Student: The target is a lysozyme inhibitor LprI N-terminal domain-containing protein from Pseudomonadaceae. Its sequence is: MLIHRLLPDTGRPVMTVIGMALLLLAGCGERPSPEVEWYVNNPKELSKALHICHHKPFRLSEQACANAKTAQLKAATIRIEALKARDRKAAEQTPESQRTVAWYKQYKYALRDKLESCREKSEGWGEANQHSCLMAIQAERQLFIEGGTIYYR

The binder is a nanobody, starting as: QVKLEESGGGSVQAGGSLRLSCAASGHTFKDKISGWFRQVPGKEREGVARILSDGSKIWYADSVRDRFTISQDNAKNTVYLQMNSLKLEDTAIYYCTLVKLLPKDLILSPPVWGQGTQVTVSS

The predicted pose of the binder on its target:
């Protein structure tokens, strides 16, 4: 509360004092820019910055927009790796003989990996893989026909 | 046997438009699903849009809904992707694909892919 009264009314963020110091250092026209890692750790602020950079780019510094775009890619990579890890855990917990079409439609990175395995000439049609390969290929076809996310390398 | 050739890629500023084309040779689109996937290098190839051969069923990824339109011209054996209001995150290699609508015992026919066409969106 007290900080708001010591700063310009339009500069309500606590970082306004820091921003003033950075503006003095950047005396050549650069505005303060949140770091990539800050945006990664503040997804609501990242979303706001990306919207501004797309629709109103003059409202943020060029470096802030570059950092937001980099953070978007980094956050997406983290999310993808988390989904891959989830799918690996599900595959460890579910024997191939028990995997269904619905299971492969749910665990799409496991589906991607299984389809690749099933389509390798030397291993894809072995007796041990016949059930899970049929389930995976049926899941692929259903995702194509019904819509839905499907991944390939 | 089936060959797919993409065209229409290129560079465009954010907010711009591009139209991708994919011509199929050796086959008609009858009894098939055609569509578009995209890939950022080092990432997974992901679905963008798909269309049934008669045009009656269309699917879009949530990220492109209302901005992209898939269509096909069966007389030219060509599927199109109209991309409007392009964003930086739409930058990728775009691949055309074709998948047979077969009975379950023929499900093992893998998708056919084109070579890909680069789309680059800049600010």
């Amino acid at each position: 509360m007290l900080i708001h009264r010591l700063l310009p009314d339009t500069g309500r963020p606590v970082m306004t004092v820091i921003g003033m110091a950075l503006l003095l250092l950047a005396g050549c026209g650069e505005r303060p820019s949140p770091e990539v890692e800050w945006y990664v750790n503040n997804p609501k602020e990242l979303s706001k910055a990306l919207h501004i950079c797309h629709h109103k780019p003059f409202r943020l510094s060029e470096q802030a927009c570059a950092n937001a775009k980099t953070a978007q890619l980094k956050a997406a990579t983290i999310r993808i790796e988390a989904l891959k890890a989830r799918d690996r855990k599900a595959a460890e917990q579910t024997p191939e003989s028990q995997r269904t079409v619905a299971w492969y439609k749910q665990y799409k990175y496991a589906l991607r990996d299984k389809l690749e395995s099933c389509r390798e000439k030397s291993e894809g049609w072995g007796e041990a893989n016949q059930h899970s390969c049929l389930m995976a290929i049926q899941a692929e076809r259903q995702l194509f026909i019904e819509g839905g996310t499907i991944y390939y390398r | 046997q089936v060959k797919l050739e993409e065209s229409g890629g290129g560079s465009v500023q954010a907010g711009g438009s591009l139209r991708l084309s994919c011509a199929a040779s050796g086959h008609t689109f009858k009894d098939k699903i055609s569509g578009w996937f995209r890939q950022v290098p080092g990432k997974e190839r992901e679905g963008v849009a798909r269309i049934l051969s008669d045009g009656s069923k269309i699917w879009y990824a949530d990220s492109v809904r209302d901005r992209f339109t898939i269509s096909q011209d069966n007389a030219k054996n060509t599927v199109y992707l109209q991309m409007n209001s392009l964003k930086l995150e739409d930058t990728a290699i775009y691949y055309c694909t074709l998948v047979k609508l077969l009975p379950k015992d023929l499900i093992l026919s893998p998708p056919v892919w084109g070579q890909g066409t680069q789309v680059t969106v800049s600010s």

Where on the target does it sit?

Tutor: Mainly against a helical stretch including target E140, R141, F144 and I145, and the tail that follows, from G147 to R153. All structures and outcomes here are computational predictions, judged at the interface, rather than measurements.

Student: Each trial is compared with the best design so far, the reference. What does the mutation P111->L in CDR3 do?

Tutor: Predicted affinity decreases. Proline rests against target E140, F144 and Y152, whereas the leucine variant cannot be placed reliably. The rigid ring may help shape the loop.

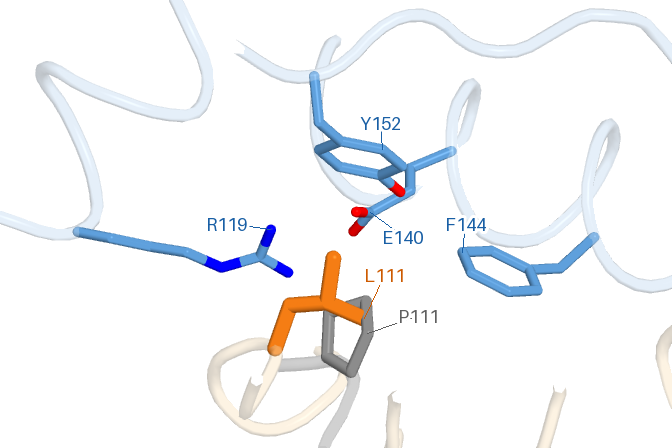
P111->L near target E140, F144 and Y152, with the old side chain gray, the new one orange and target residues blue. Throughout, dashed lines are the polar contacts of just the one model drawn; a bond that most other predictions lack is treated as absent in the text.

Student: What about P111->M together with I33->L in CDR1?

Tutor: That ranks far lower. Binder I33 and P111 both touch target F144, with I33 also reaching I145. The variant has no dependable pose, so I cannot separate the two mutations' effects.

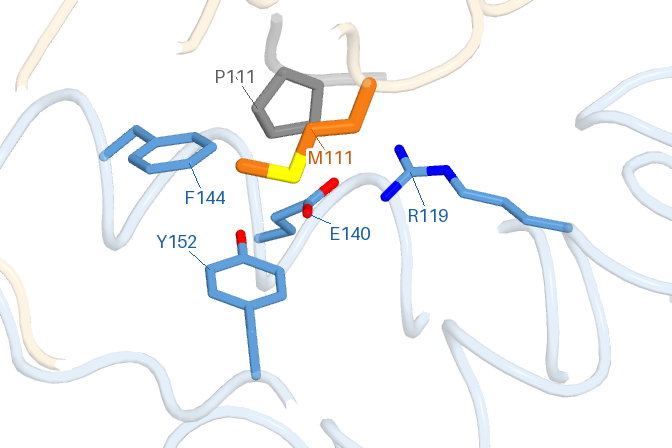
P111->M beside target E140, F144 and Y152.

Student: How does L101->Y in CDR3 fare?

Tutor: It ranks about the same, so the reference stays. Both side chains lie against target I145, and the aromatic ring appears to add nothing useful.

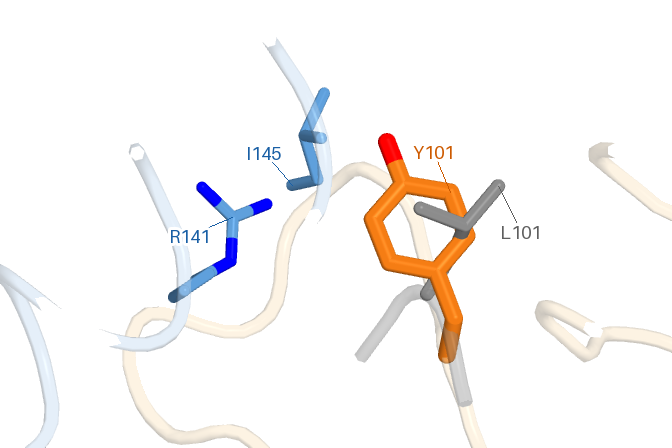
L101->Y with target R141 and I145.

Student: And L106->P, in the same loop?

Tutor: Predicted affinity increases, and P106 enters the reference. Leucine only grazes target R141, while proline settles against I137. Binder T97 also gains contact with target F144. Proline restricts the backbone, which may favor a loop shape suited to the helix.

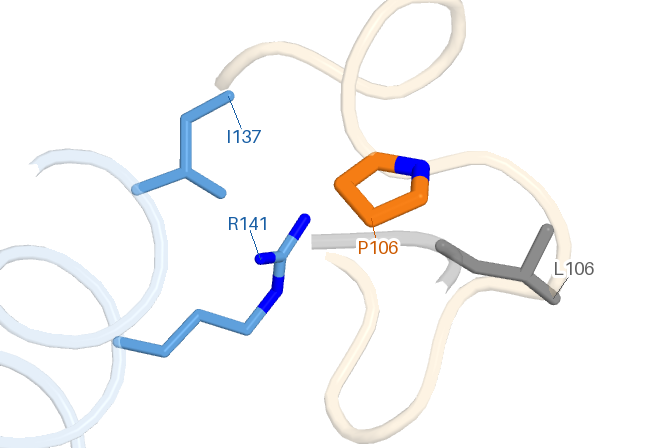
L106->P near target I137 and R141, with the old binder laid onto the new pose.

Student: What happens with L101->I?

Tutor: It ranks higher and is carried forward. Isoleucine touches target I145 more lightly than leucine does, but the backbone of binder K100 gains a hydrogen bond to target R141. Branching close to the main chain may position that neighbor better.

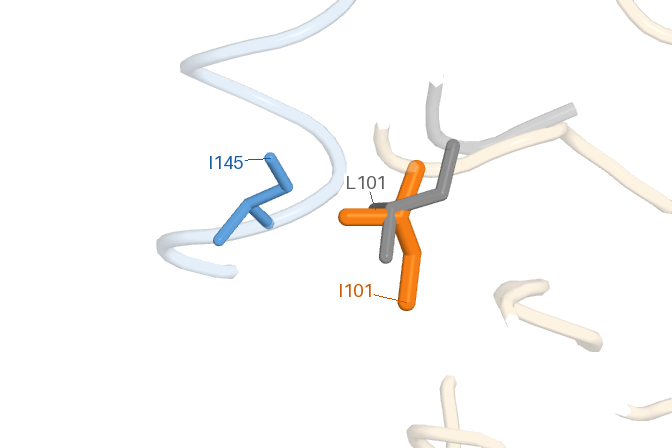
L101->I beside target I145.

Student: Suppose CDR3 takes L108->P and P111->L together.

Tutor: Predicted affinity decreases sharply. Binder position 108, previously without a stable contact, now meets target L134, I137 and Q138, and L111 retains proline's contacts with target E140 and F144. However, binder E44 loses its salt bridge to target K84 and its packing against Y109 and Y151. Those losses may outweigh the gains, though neither mutation can be singled out.

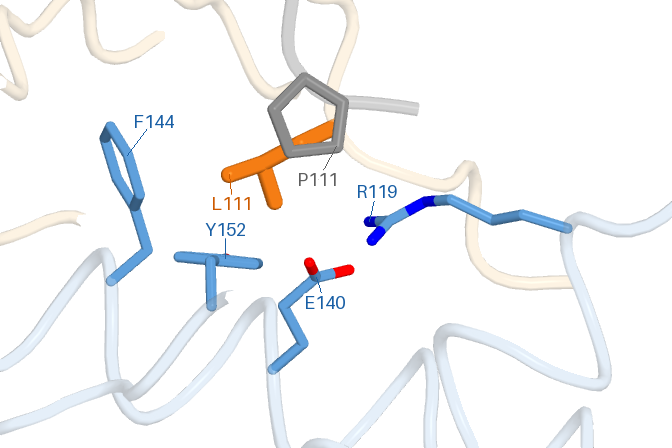
P111->L among target R119, E140, F144 and Y152.

Student: What about D105->K with I107->V, also in CDR3?

Tutor: The pair ranks lower. Neither residue at 105 holds a lasting contact. Binder I107 nestles against target W125, L134 and I137, all of which the shorter valine loses. The pose shifts, and the bond from binder K100 to target R141 disappears. Lost hydrophobic packing is a plausible cause, but the charge reversal could contribute.

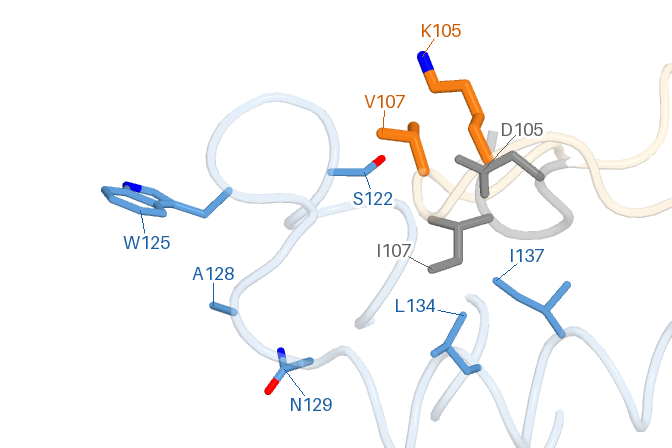
I107->V and D105->K with target W125, L134 and I137.

Student: And K57->Q in CDR2 with D105->N?

Tutor: There is a large decrease in predicted affinity, which the local contacts don't explain. Glutamine brushes target I145, as lysine does, plus E146, while binder position 105 remains disengaged. Binder K100 and P103 both lose hold of target R141, suggesting an indirect effect.

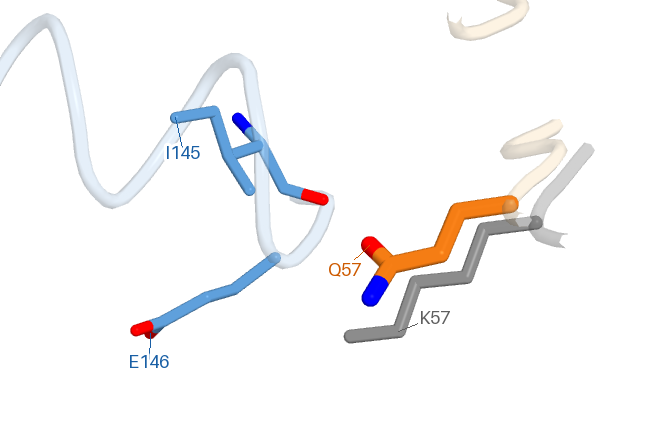
K57->Q near target I145 and E146.

Student: How about W59->T in CDR2 with V99->L in CDR3?

Tutor: Predicted affinity increases, and both join the reference. Threonine still touches target G147, without tryptophan's hydrogen bond to it. Leucine keeps valine's contact with target F144 and also reaches R141. Meanwhile, binder R50 gains hydrogen bonds to the backbone of target F144 and G147, and binder F37 meets target I150. Threonine may make room while leucine fills a gap, but the credit belongs to the pair.

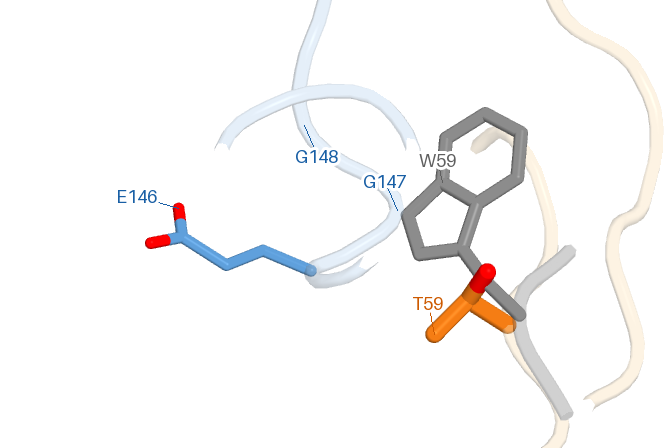
W59->T beside target E146, G147 and G148.

Student: What does R50->H in CDR2 do?

Tutor: It ranks far lower. Arginine donates hydrogen bonds to the backbone of target L143, F144, G147 and G148, where the helix ends. Histidine stays against F144 but makes none of those bonds, probably because it is too short.

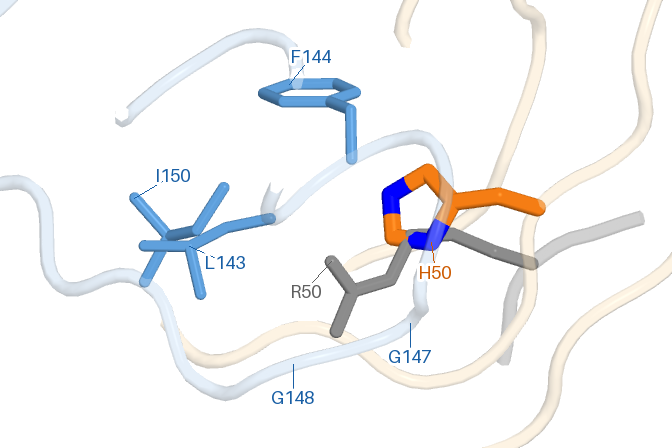
R50->H with target L143, F144, G147 and G148.

Student: And R50->F?

Tutor: Predicted affinity again decreases steeply. Phenylalanine also contacts target F144, but its ring has no hydrogen bond donor. Aromatic packing seems a poor substitute for arginine's polar network.

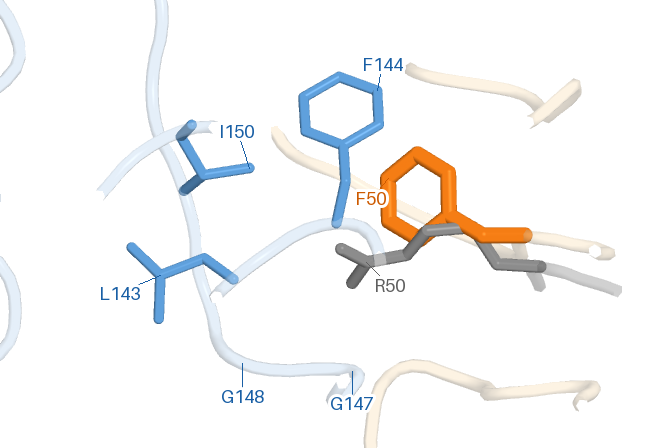
R50->F with target L143, F144, G147 and G148.

Student: Back in CDR3, what comes of L99->E?

Tutor: The design ranks much lower. Leucine lies against target R141 and F144, whereas glutamate meets Y151 in a shifted pose. Binder E44 also loses its salt bridge to target K84. Burying a charge beside a phenyl ring is probably costly, even with an arginine nearby.

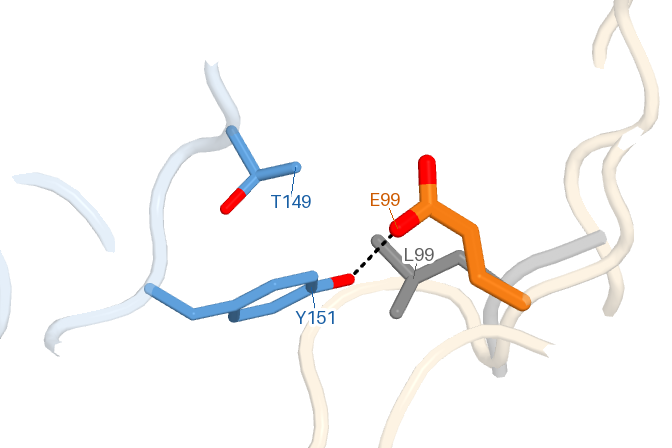
L99->E near target T149 and Y151, with the old binder laid onto the new pose.

Student: What about K100->L next door?

Tutor: Predicted affinity is essentially unchanged, and the reference keeps lysine. Either residue bonds to target R141 through its own backbone, which likely explains why the swap matters so little.

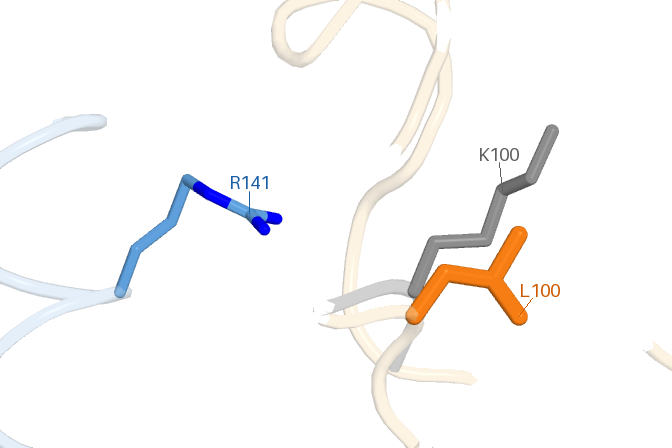
K100->L beside target R141.

Student: How does R50->K compare with the reference?

Tutor: It ranks lower. Lysine preserves the charge, the packing against target F144 and the bond to G148, but loses the bonds to L143, F144 and G147. The penalty is milder than with histidine or phenylalanine, consistent with partly retained hydrogen bonding.

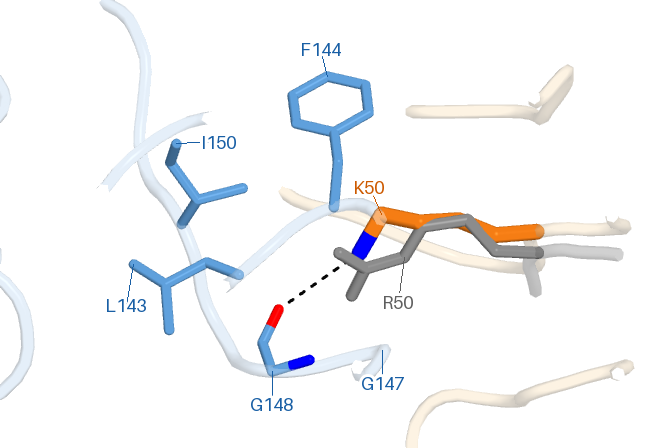
R50->K with target L143, F144, G147 and G148.

Student: And P111->M on its own?

Tutor: Predicted affinity decreases. Methionine keeps proline's contacts with target E140 and F144 and adds Y152. Yet binder F37 and E46 lose target I150 and Y151 respectively, and binder R50 loses its bond to target G147. The longer, more flexible residue may unsettle the surrounding fit.

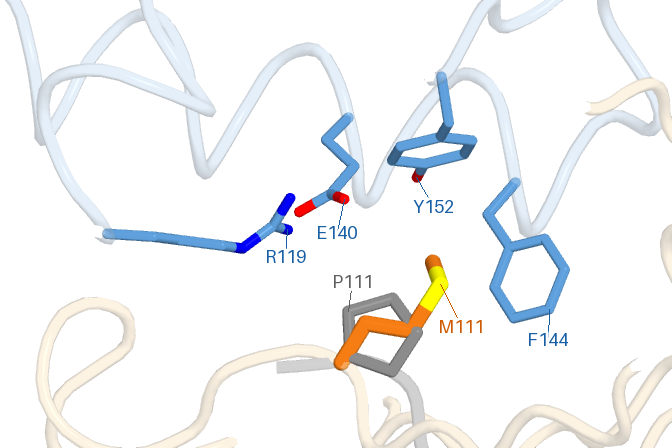
P111->M near target E140, F144 and Y152.

Student: What about I101->M with P111->T?

Tutor: That combination ranks far lower. In the reference, binder I101 bonds through its backbone to target R141, and binder P111 rests on target E140 and F144. The variant yields no trustworthy pose, so its contacts cannot explain the result.

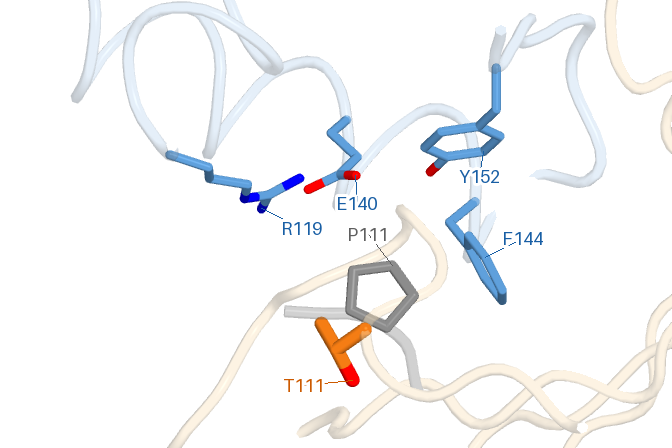
P111->T near target E140, F144 and Y152, with the variant laid onto the earlier design's pose.

Student: Which design comes out best overall?

Tutor: The one carrying W59->T, V99->L, L101->I and L106->P. It ranks far higher than the start, with a confidently predicted interface. Its sequence is: QVKLEESGGGSVQAGGSLRLSCAASGHTFKDKISGWFRQVPGKEREGVARILSDGSKITYADSVRDRFTISQDNAKNTVYLQMNSLKLEDTAIYYCTLLKILPKDPILSPPVWGQGTQVTVSS

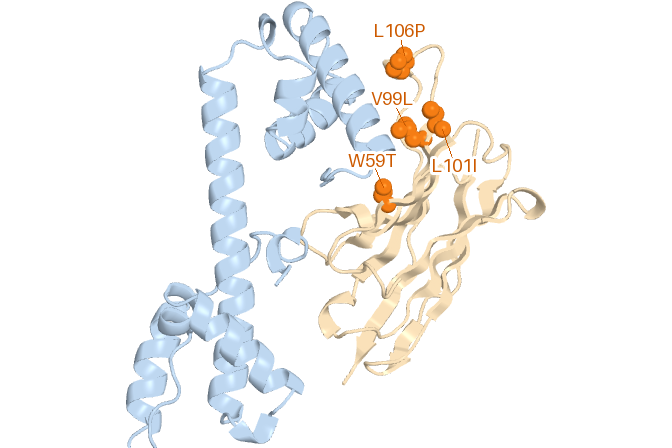
The final complex, with the target pale blue, the binder pale orange and side chains that differ from the start as orange spheres.

Student: So what does this target want from a binder?

Tutor: The predictions favor a largely hydrophobic surround for target F144, formed by binder I33, F37, T97, L99 and P111, with arginine at binder position 50 bonding to the backbone at the helix end. In the framework, E44 forms salt bridges with target K84 and R112, while binder R45 and W113 hold target Y152.

In CDR3, they favor isoleucine at 101, proline at 106, a hydrophobic residue at 107 long enough to reach target L134, and a backbone at 100 and 101 placed to bond with target R141. Threonine at binder position 59 is favored together with leucine at 99.

They argue against replacing binder R50, even with lysine, putting an acidic residue at 99, or giving up P111, since every variant without that proline ranks lower. New contacts at one position should always be weighed against those lost elsewhere.